Scientist: A tryptophan sits almost at the C-terminus of our target, the phage gp6-like head-tail connector protein. We have a 75-residue minibinder to go with it.

The target: MSDLLNKVKANLILEHNEDDELLERLILAALSYAESYQHLSSKYYSEHEMPPTTEQAVIMLASNFYESRDGSTGGFFADNVNASKQVWETVNLLLRLDRRWQV

The starting binder: SDIANMTPEEIAAELRYLSGARPEIEENIRDVKRALSENERTGVLSQAVVDVLKSELAYLQDTYPKVLARMAALN

Predicted structure:
């Protein structure tokens, strides 16, 4: 968890620690999304190694959550909606590469 | 066969699972094929990335007909 926090902060080019508790919560939300998307149990990645593609998706999604909360008004709703859509599409693509089915 | 030993509830549960899996596998196949096809035109992906995509496509193409066959067997 702290290693993932550092990776998210590096992705955001964030040099302070004032939002660490917030970022931890956003990372947990991103992990929960990834686990649900991949048909894994709750907290699966607290017990299992994350593939690199899934890790990248989690970093991107948590970063997007953080930047969306910190966005200013009008530009956020217009331009950030399109940018956020592309982030979600990329996140979902990365998560799909690690989906498996029992057959 | 294992189907002969399944309760109706077990059959219904597996059909629900497979019905959800089918479109997800179809989506993954489309995405991987599109990425590979676009790379044939552009050449921007490294061979390592191409090999990963081809391996994933092989997995998906092996799994998809098994899902369809299992669904047919349960109906």
């Amino acid at each position: 968890m702290s290693d993932l926090l550092n990776k998210v902060k590096a992705n955001l080019i964030l040099e302070h620690n004032e939002d660490d508790e917030l970022l931890e919560r956003l990372i947990l939300a991103a992990l929960s999304y990834a686990e649900s998307y991949q048909h894994l149990s709750s907290k699966y990645y607290s017990e299992h190694e994350m593939p690199p593609t899934t890790e990248q998706a989690v970093i991107m999604l948590a970063s997007n959550f953080y930047e969306s909360r910190d966005g200013s008004t009008g530009g956020f709703f217009a331009d950030n909606v399109n940018a956020s859509k592309q982030v979600w599409e990329t996140v979902n693509l990365l998560l799909r590469l690690d989906r498996r089915w029992q057959v | 066969s294992d189907i002969a030993n399944m309760t109706p509830e077990e059959i219904a549960a597996e059909l629900r699972y497979l019905s959800g899996a089918r479109p997800e596998i179809e989506e993954n196949i489309r995405d991987v094929k599109r990425a590979l096809s676009e790379n044939e035109r552009t050449g921007v992906l490294s061979q390592a990335v191409v090999d990963v995509l081809k391996s994933e496509l092989a997995y998906l193409q092996d799994t998809y007909p098994k899902v369809l066959a299992r669904m047919a067997a349960l109906n």

How much is known about this pair?

Colleague: Every structure and outcome here is a model's prediction, plausible but unmeasured. The starting binder has no dependable placement on the target. Each round mutates the best design so far and is compared with it.

Scientist: What does Y17F+V67S do?

Colleague: It reduces predicted binding. The binder loses a hydroxyl from its first helix and gains one on its second. Neither version docks reliably, so contacts can't explain the drop.

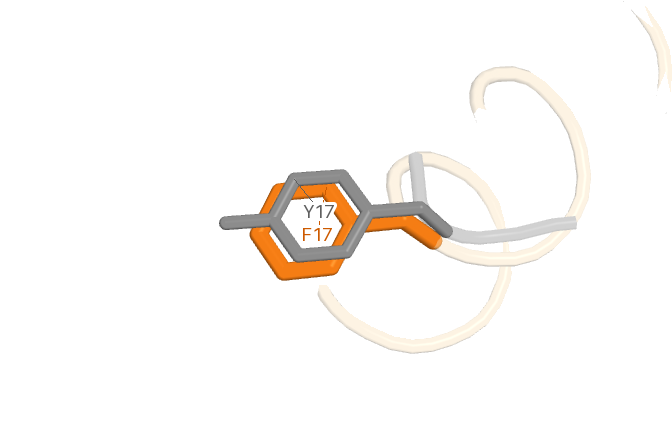
Y17F, with no target residue near enough to draw; close-ups show old side chains in gray, new ones in orange and target residues in blue. Here and below, any dashes link polar atoms that lie close in one sampled model; the text goes by what most predictions agree on, which may be fewer bonds.

Scientist: And V32D+E56R?

Colleague: Predicted binding is essentially unchanged. Adding a charge to the first helix and reversing one on the second leaves the placement uncertain, and we keep the starting design.

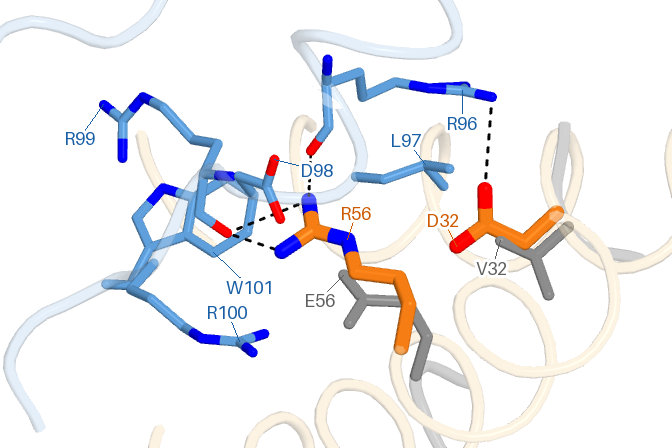
E56R and V32D with target residues Arg96 through Trp101.

Scientist: How about A21V+E27M+D31N+V67M?

Colleague: Predicted binding is reduced. The first helix loses two acids and the binder becomes more hydrophobic, but no clear interface emerges.

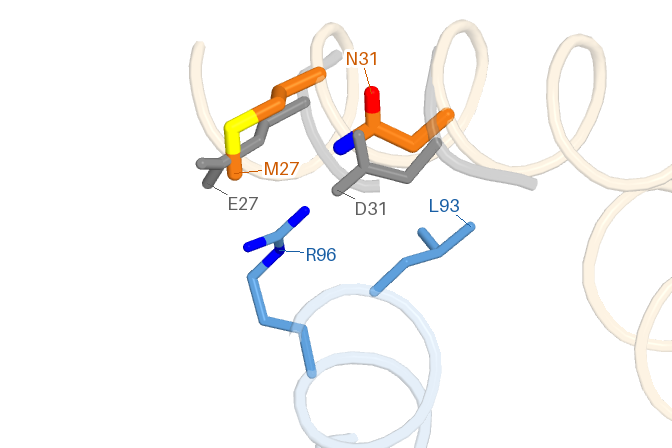
E27M and D31N with the target's Leu93 and Arg96.

Scientist: What comes of D31S+Y59N?

Colleague: A reduction in predicted binding. Small polar groups replace an acid on the first helix and an aromatic ring on the second. With the docking unresolved, I can't say which matters.

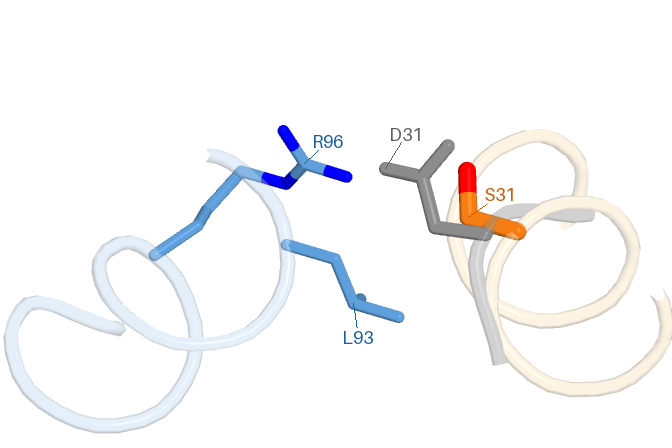
D31S with the target's Leu93 and Arg96.

Scientist: And N28H+Y59W?

Colleague: That reduces predicted binding too. Each helix gets a larger, ring-bearing side chain, yet the binder still finds no definite place.

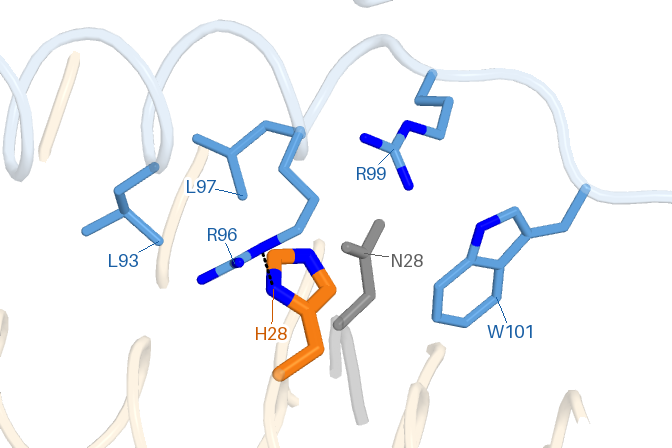
N28H with the target's Leu93, Arg96, Leu97, Arg99 and Trp101.

Scientist: Where does E24Y+I25L+E27K+K66R leave us?

Colleague: With reduced predicted binding. The swaps at binder positions 25 and 66 are conservative, while the others make the first helix more positive. There are no trustworthy contacts to interpret.

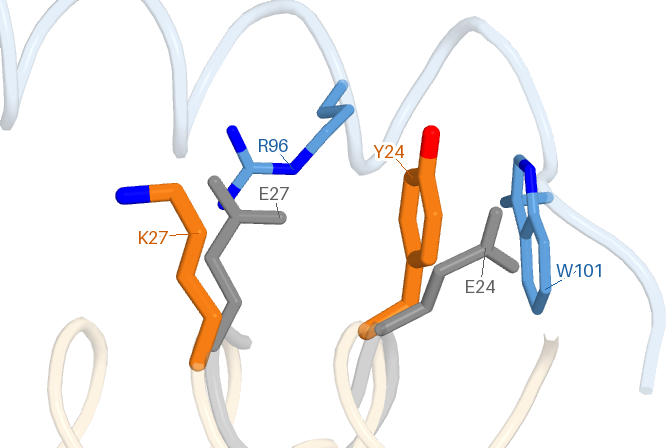
E24Y and E27K with the target's Arg96 and Trp101.

Scientist: What about E24Y+N28W?

Colleague: Predicted binding is again reduced. Large aromatics a helical turn apart offer a broad surface to bury, but the model doesn't settle it against the target.

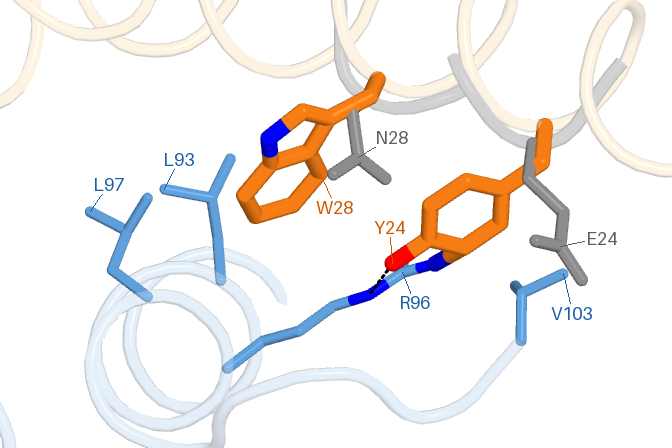
N28W and E24Y with the target's Leu93, Arg96, Leu97 and Val103.

Scientist: And E24M+I25S+D31W+E56D?

Colleague: The combination reduces predicted binding. The first helix trades two acids for hydrophobic groups and an isoleucine for serine, while an acid on the second gets shorter. Placement remains uncertain, and the starting design stands.

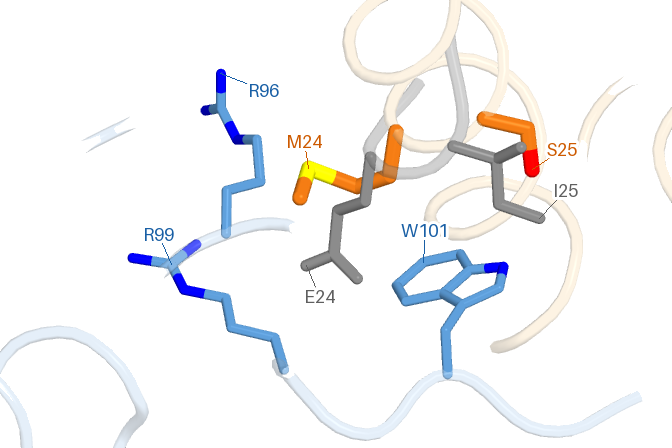
E24M and I25S with the target's Arg96, Arg99 and Trp101.

Scientist: How does Y17F+A21V fare?

Colleague: Predicted binding is greatly improved, and both mutations carry forward. The binder now has a defined position, with Phe17 and Val21, a turn apart on its first helix, resting against the target's Trp101. Nonpolar side chains plausibly suit that broad indole ring. Each appeared earlier with other mutations in a losing round, though, so neither gets individual credit.

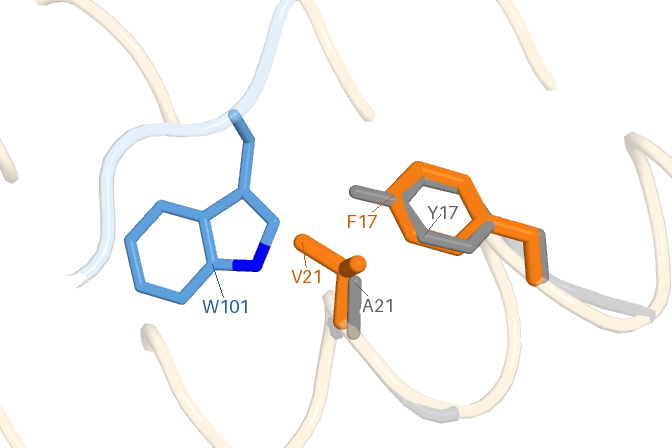
Y17F and A21V with the target's Trp101.

Scientist: What does E10D+E27R do to that design?

Colleague: It improves predicted binding, giving a new best design so far. Both are in the first helix, where position 10 makes no lasting target contact either way. The binder's Glu27 only grazed the target's Arg96, whereas Arg27 lies against it. Arginines can stack despite their shared positive charge, which might be the benefit, but this round doesn't separate the mutations.

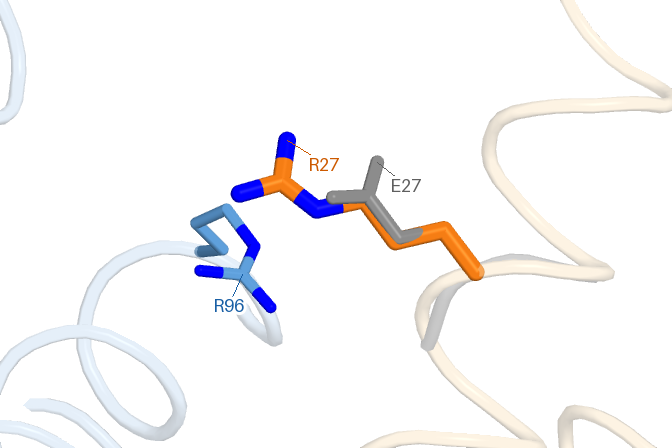
E27R with the target's Arg96.

Scientist: And E24F+L60H?

Colleague: Predicted binding is sharply reduced, and the docking becomes unreliable. The binder's Glu24 had formed a salt bridge with the target's Arg99 while leaning on Trp101. Phenylalanine can't supply that charge. On the second helix, Leu60 had brushed the target's Leu97 and Trp101, where the more polar histidine may also fit poorly.

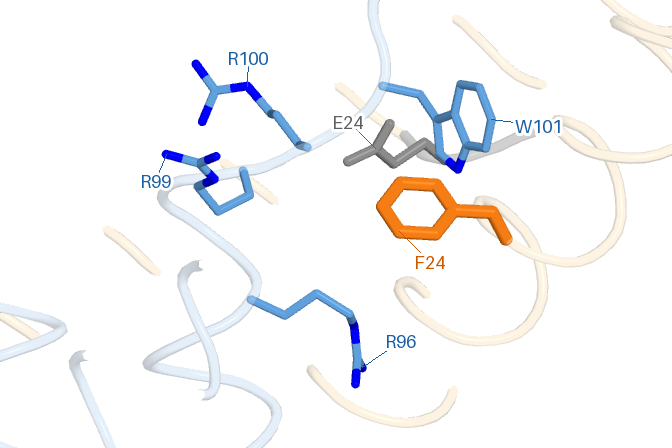
E24F with the target's Arg96, Arg99, Arg100 and Trp101.

Scientist: What happens with R27Y+N28R+D31L+E38I?

Colleague: There is a large reduction in predicted binding. Along the binder's first helix, Tyr27 still meets the target's Arg96, but Leu31 gives up aspartate's salt bridge to it, despite touching Leu93 and Leu97. Asn28 had hydrogen-bonded to Arg96. Arg28 brings a like charge there instead, while bonding to the target backbone at Leu97 and Arg99. Ile38 avoids glutamate's closeness to the target's acidic Glu89, but only skims Gln86.

The binder also shifts. Its Val21 leaves Trp101, its Glu24 switches from Arg99 to Arg96, and its Arg34 pairs with Glu89. I infer that the new contacts don't repay the disruption around the target's arginines and tryptophan.

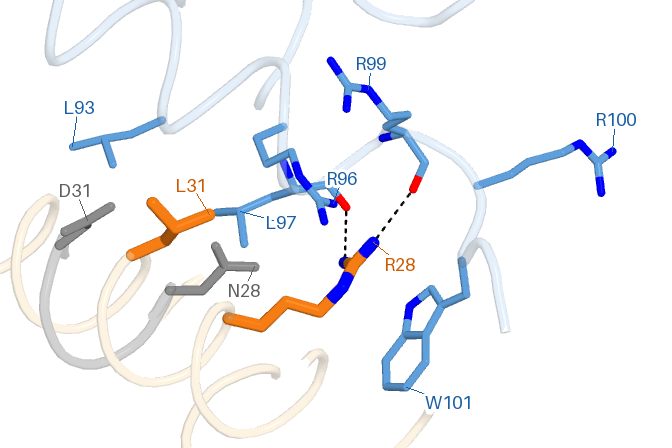
N28R and D31L with the target's Leu93, Arg96, Leu97, Arg99, Arg100 and Trp101.

Scientist: How about V52T+L53N?

Colleague: Those greatly reduce predicted binding, leaving no reliable placement. On the binder's second helix, Val52 had rested against the target's Thr53 and Gln56, and Leu53 against Leu94. Burying polar groups in their place is probably costly, especially beside a leucine, whose side chain offers no hydrogen bond.

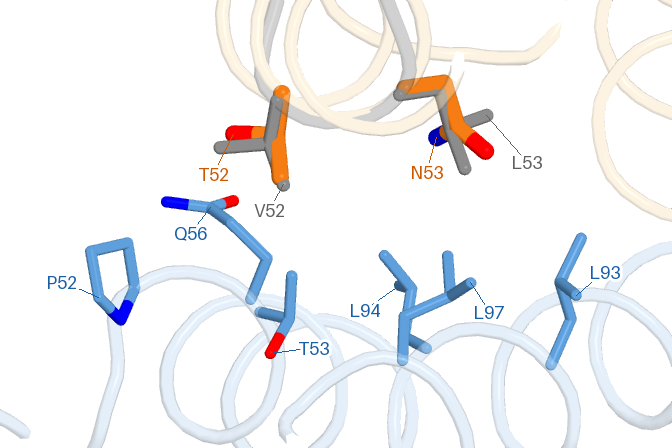
V52T and L53N with target residues including Thr53, Gln56 and Leu94.

Scientist: And V49L+L53A?

Colleague: Predicted binding is much reduced, and the defined interface disappears. The binder's Val49 had lightly touched the target's Gln56, Met60, Thr90 and Leu94. Leucine might crowd that spot, while alanine at 53 may be too short to cover Leu94. Both rounds replacing Leu53 lose heavily, suggesting that its hydrophobic bulk matters, though neither isolates it.

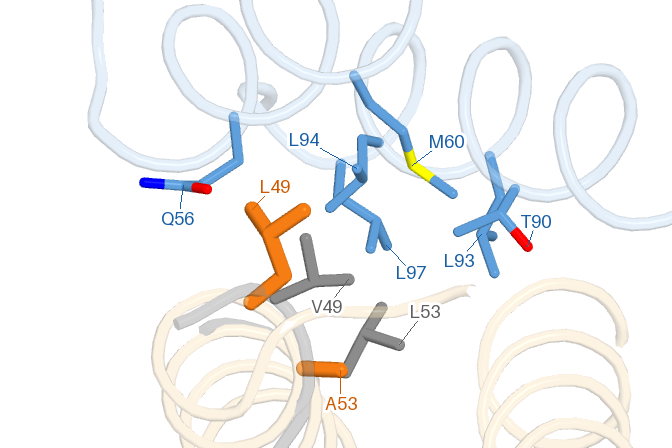
V49L and L53A with target residues including Met60, Thr90 and Leu94.

Scientist: What is the result of D31L+E56N?

Colleague: A steep reduction in predicted binding, with the placement lost. The binder's Asp31 had paired with the target's Arg96 and touched Leu93. Its Glu56 had paired with Arg100 and touched Thr53 and Leu97. Neutral replacements can't form those salt bridges, but this round can't tell us whether both are needed.

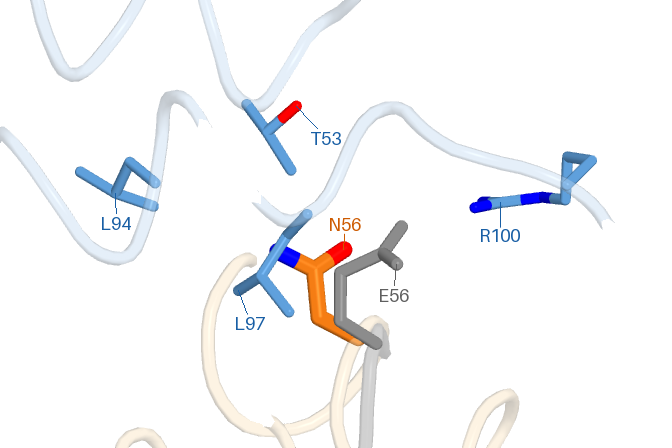
E56N with the target's Thr53, Leu94, Leu97 and Arg100.

Scientist: And I25K+R27E+N39D+S46D?

Colleague: Predicted binding is strongly reduced, and the model no longer places the binder with certainty. Its Ile25 had nestled against the target's Trp101, and lysine there would bring a charge near the target's arginines. R27E undoes the closer fit to Arg96, although an earlier design docked with Glu27. The new aspartates replace fringe contacts, from the binder's Asn39 to Gln86 and from its loop residue Ser46 to Asn11 and Gln56. The cost could be shared.

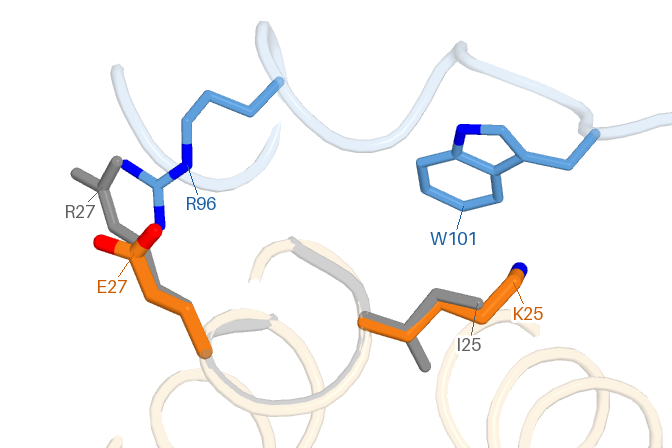
R27E and I25K with the target's Arg96 and Trp101.

Scientist: What about A48K+Y59K?

Colleague: It reduces predicted binding by a wide margin. On the second helix, Lys48 reaches the target's Pro52, where alanine had just grazed Gln56. But the binder's Tyr59 had lain against the target's Arg100 and Trp101, hydrogen-bonding to the tryptophan's backbone, and Lys59 holds no steady contact.

The binder moves, gaining hydrogen bonds to Thr90 and Gln56 and a salt bridge to Glu89, while its Val21 and Glu24 leave Trp101 and the bridge to Arg99 breaks. Tyrosine's ring and hydroxyl likely help secure the target's tail.

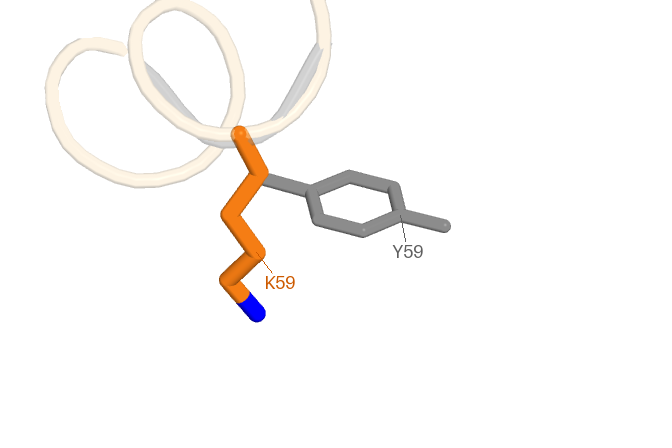
Y59K, with no target residue near enough to draw.

Scientist: And F17Y+V21A+V32T+E56S?

Colleague: Predicted binding is improved, and all four are kept. The binder's Phe17 had only a glancing contact with the target's Trp101 by now. Tyr17 instead lies against Gln102 and hydrogen-bonds to its backbone, a possible source of the gain. Ala21 still meets Trp101. Thr32 touches the target's Leu93 and Leu97 more lightly than valine did, and Ser56 keeps Leu97 but gives up Thr53 and the salt bridge to Arg100.

So that bridge is dispensable here, which points toward D31L, or asparagine itself, in the earlier D31L+E56N loss. Positions 17 and 21 are also back to their starting residues, so the mutations that first gave a defined interface aren't required in this background.

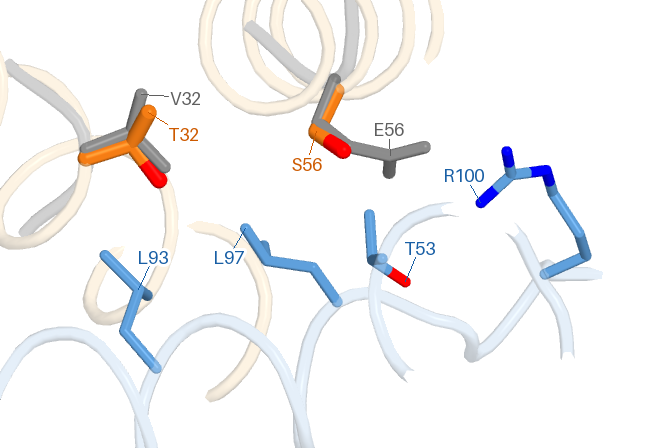
E56S and V32T with the target's Thr53, Leu93, Leu97 and Arg100.

Scientist: Which design is best overall?

Colleague: That last one, which differs from the start by E10D+E27R+V32T+E56S. Its predicted binding is greatly improved over the start, and its interface is modelled with confidence.

The final binder: SDIANMTPEDIAAELRYLSGARPEIERNIRDTKRALSENERTGVLSQAVVDVLKSSLAYLQDTYPKVLARMAALN

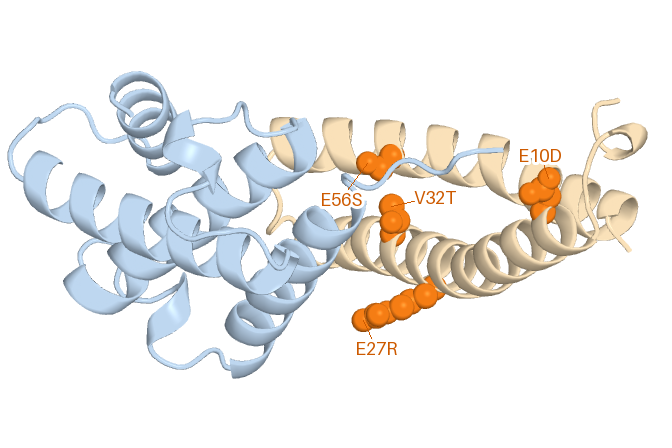
The final complex, with the target in pale blue, the binder in pale orange and side chains that differ from the start as orange spheres.

Scientist: What does this target want from a binder?

Colleague: The predictions favor enclosing its C-terminal tail. The binder's Ala21, Ile25 and Tyr59 give Trp101 nonpolar and aromatic surfaces, and its Tyr17 and Tyr59 hydrogen-bond to the tail's backbone. Its Lys66 and Val67 cover the target's Val103.

The target's charges call for specific partners: binder acids at 24 for Arg99 and at 31 for Arg96, and Arg34 for Glu89. The binder's Asn28 also hydrogen-bonds to Arg96, with Arg27 accommodated alongside. Further along, the predictions favor hydrophobic side chains, with the binder's Leu53 against Leu93 and Leu94, Val52 against Pro52, Thr53 and Gln56, and Leu45 against Met60 and Thr90. A small serine serves at binder position 56.

They argue against removing the acids at 24 and 31, enlarging Asn28, replacing Ile25 or Tyr59, and making Leu53 small or polar. Since mutations always came in groups, these preferences remain inferences.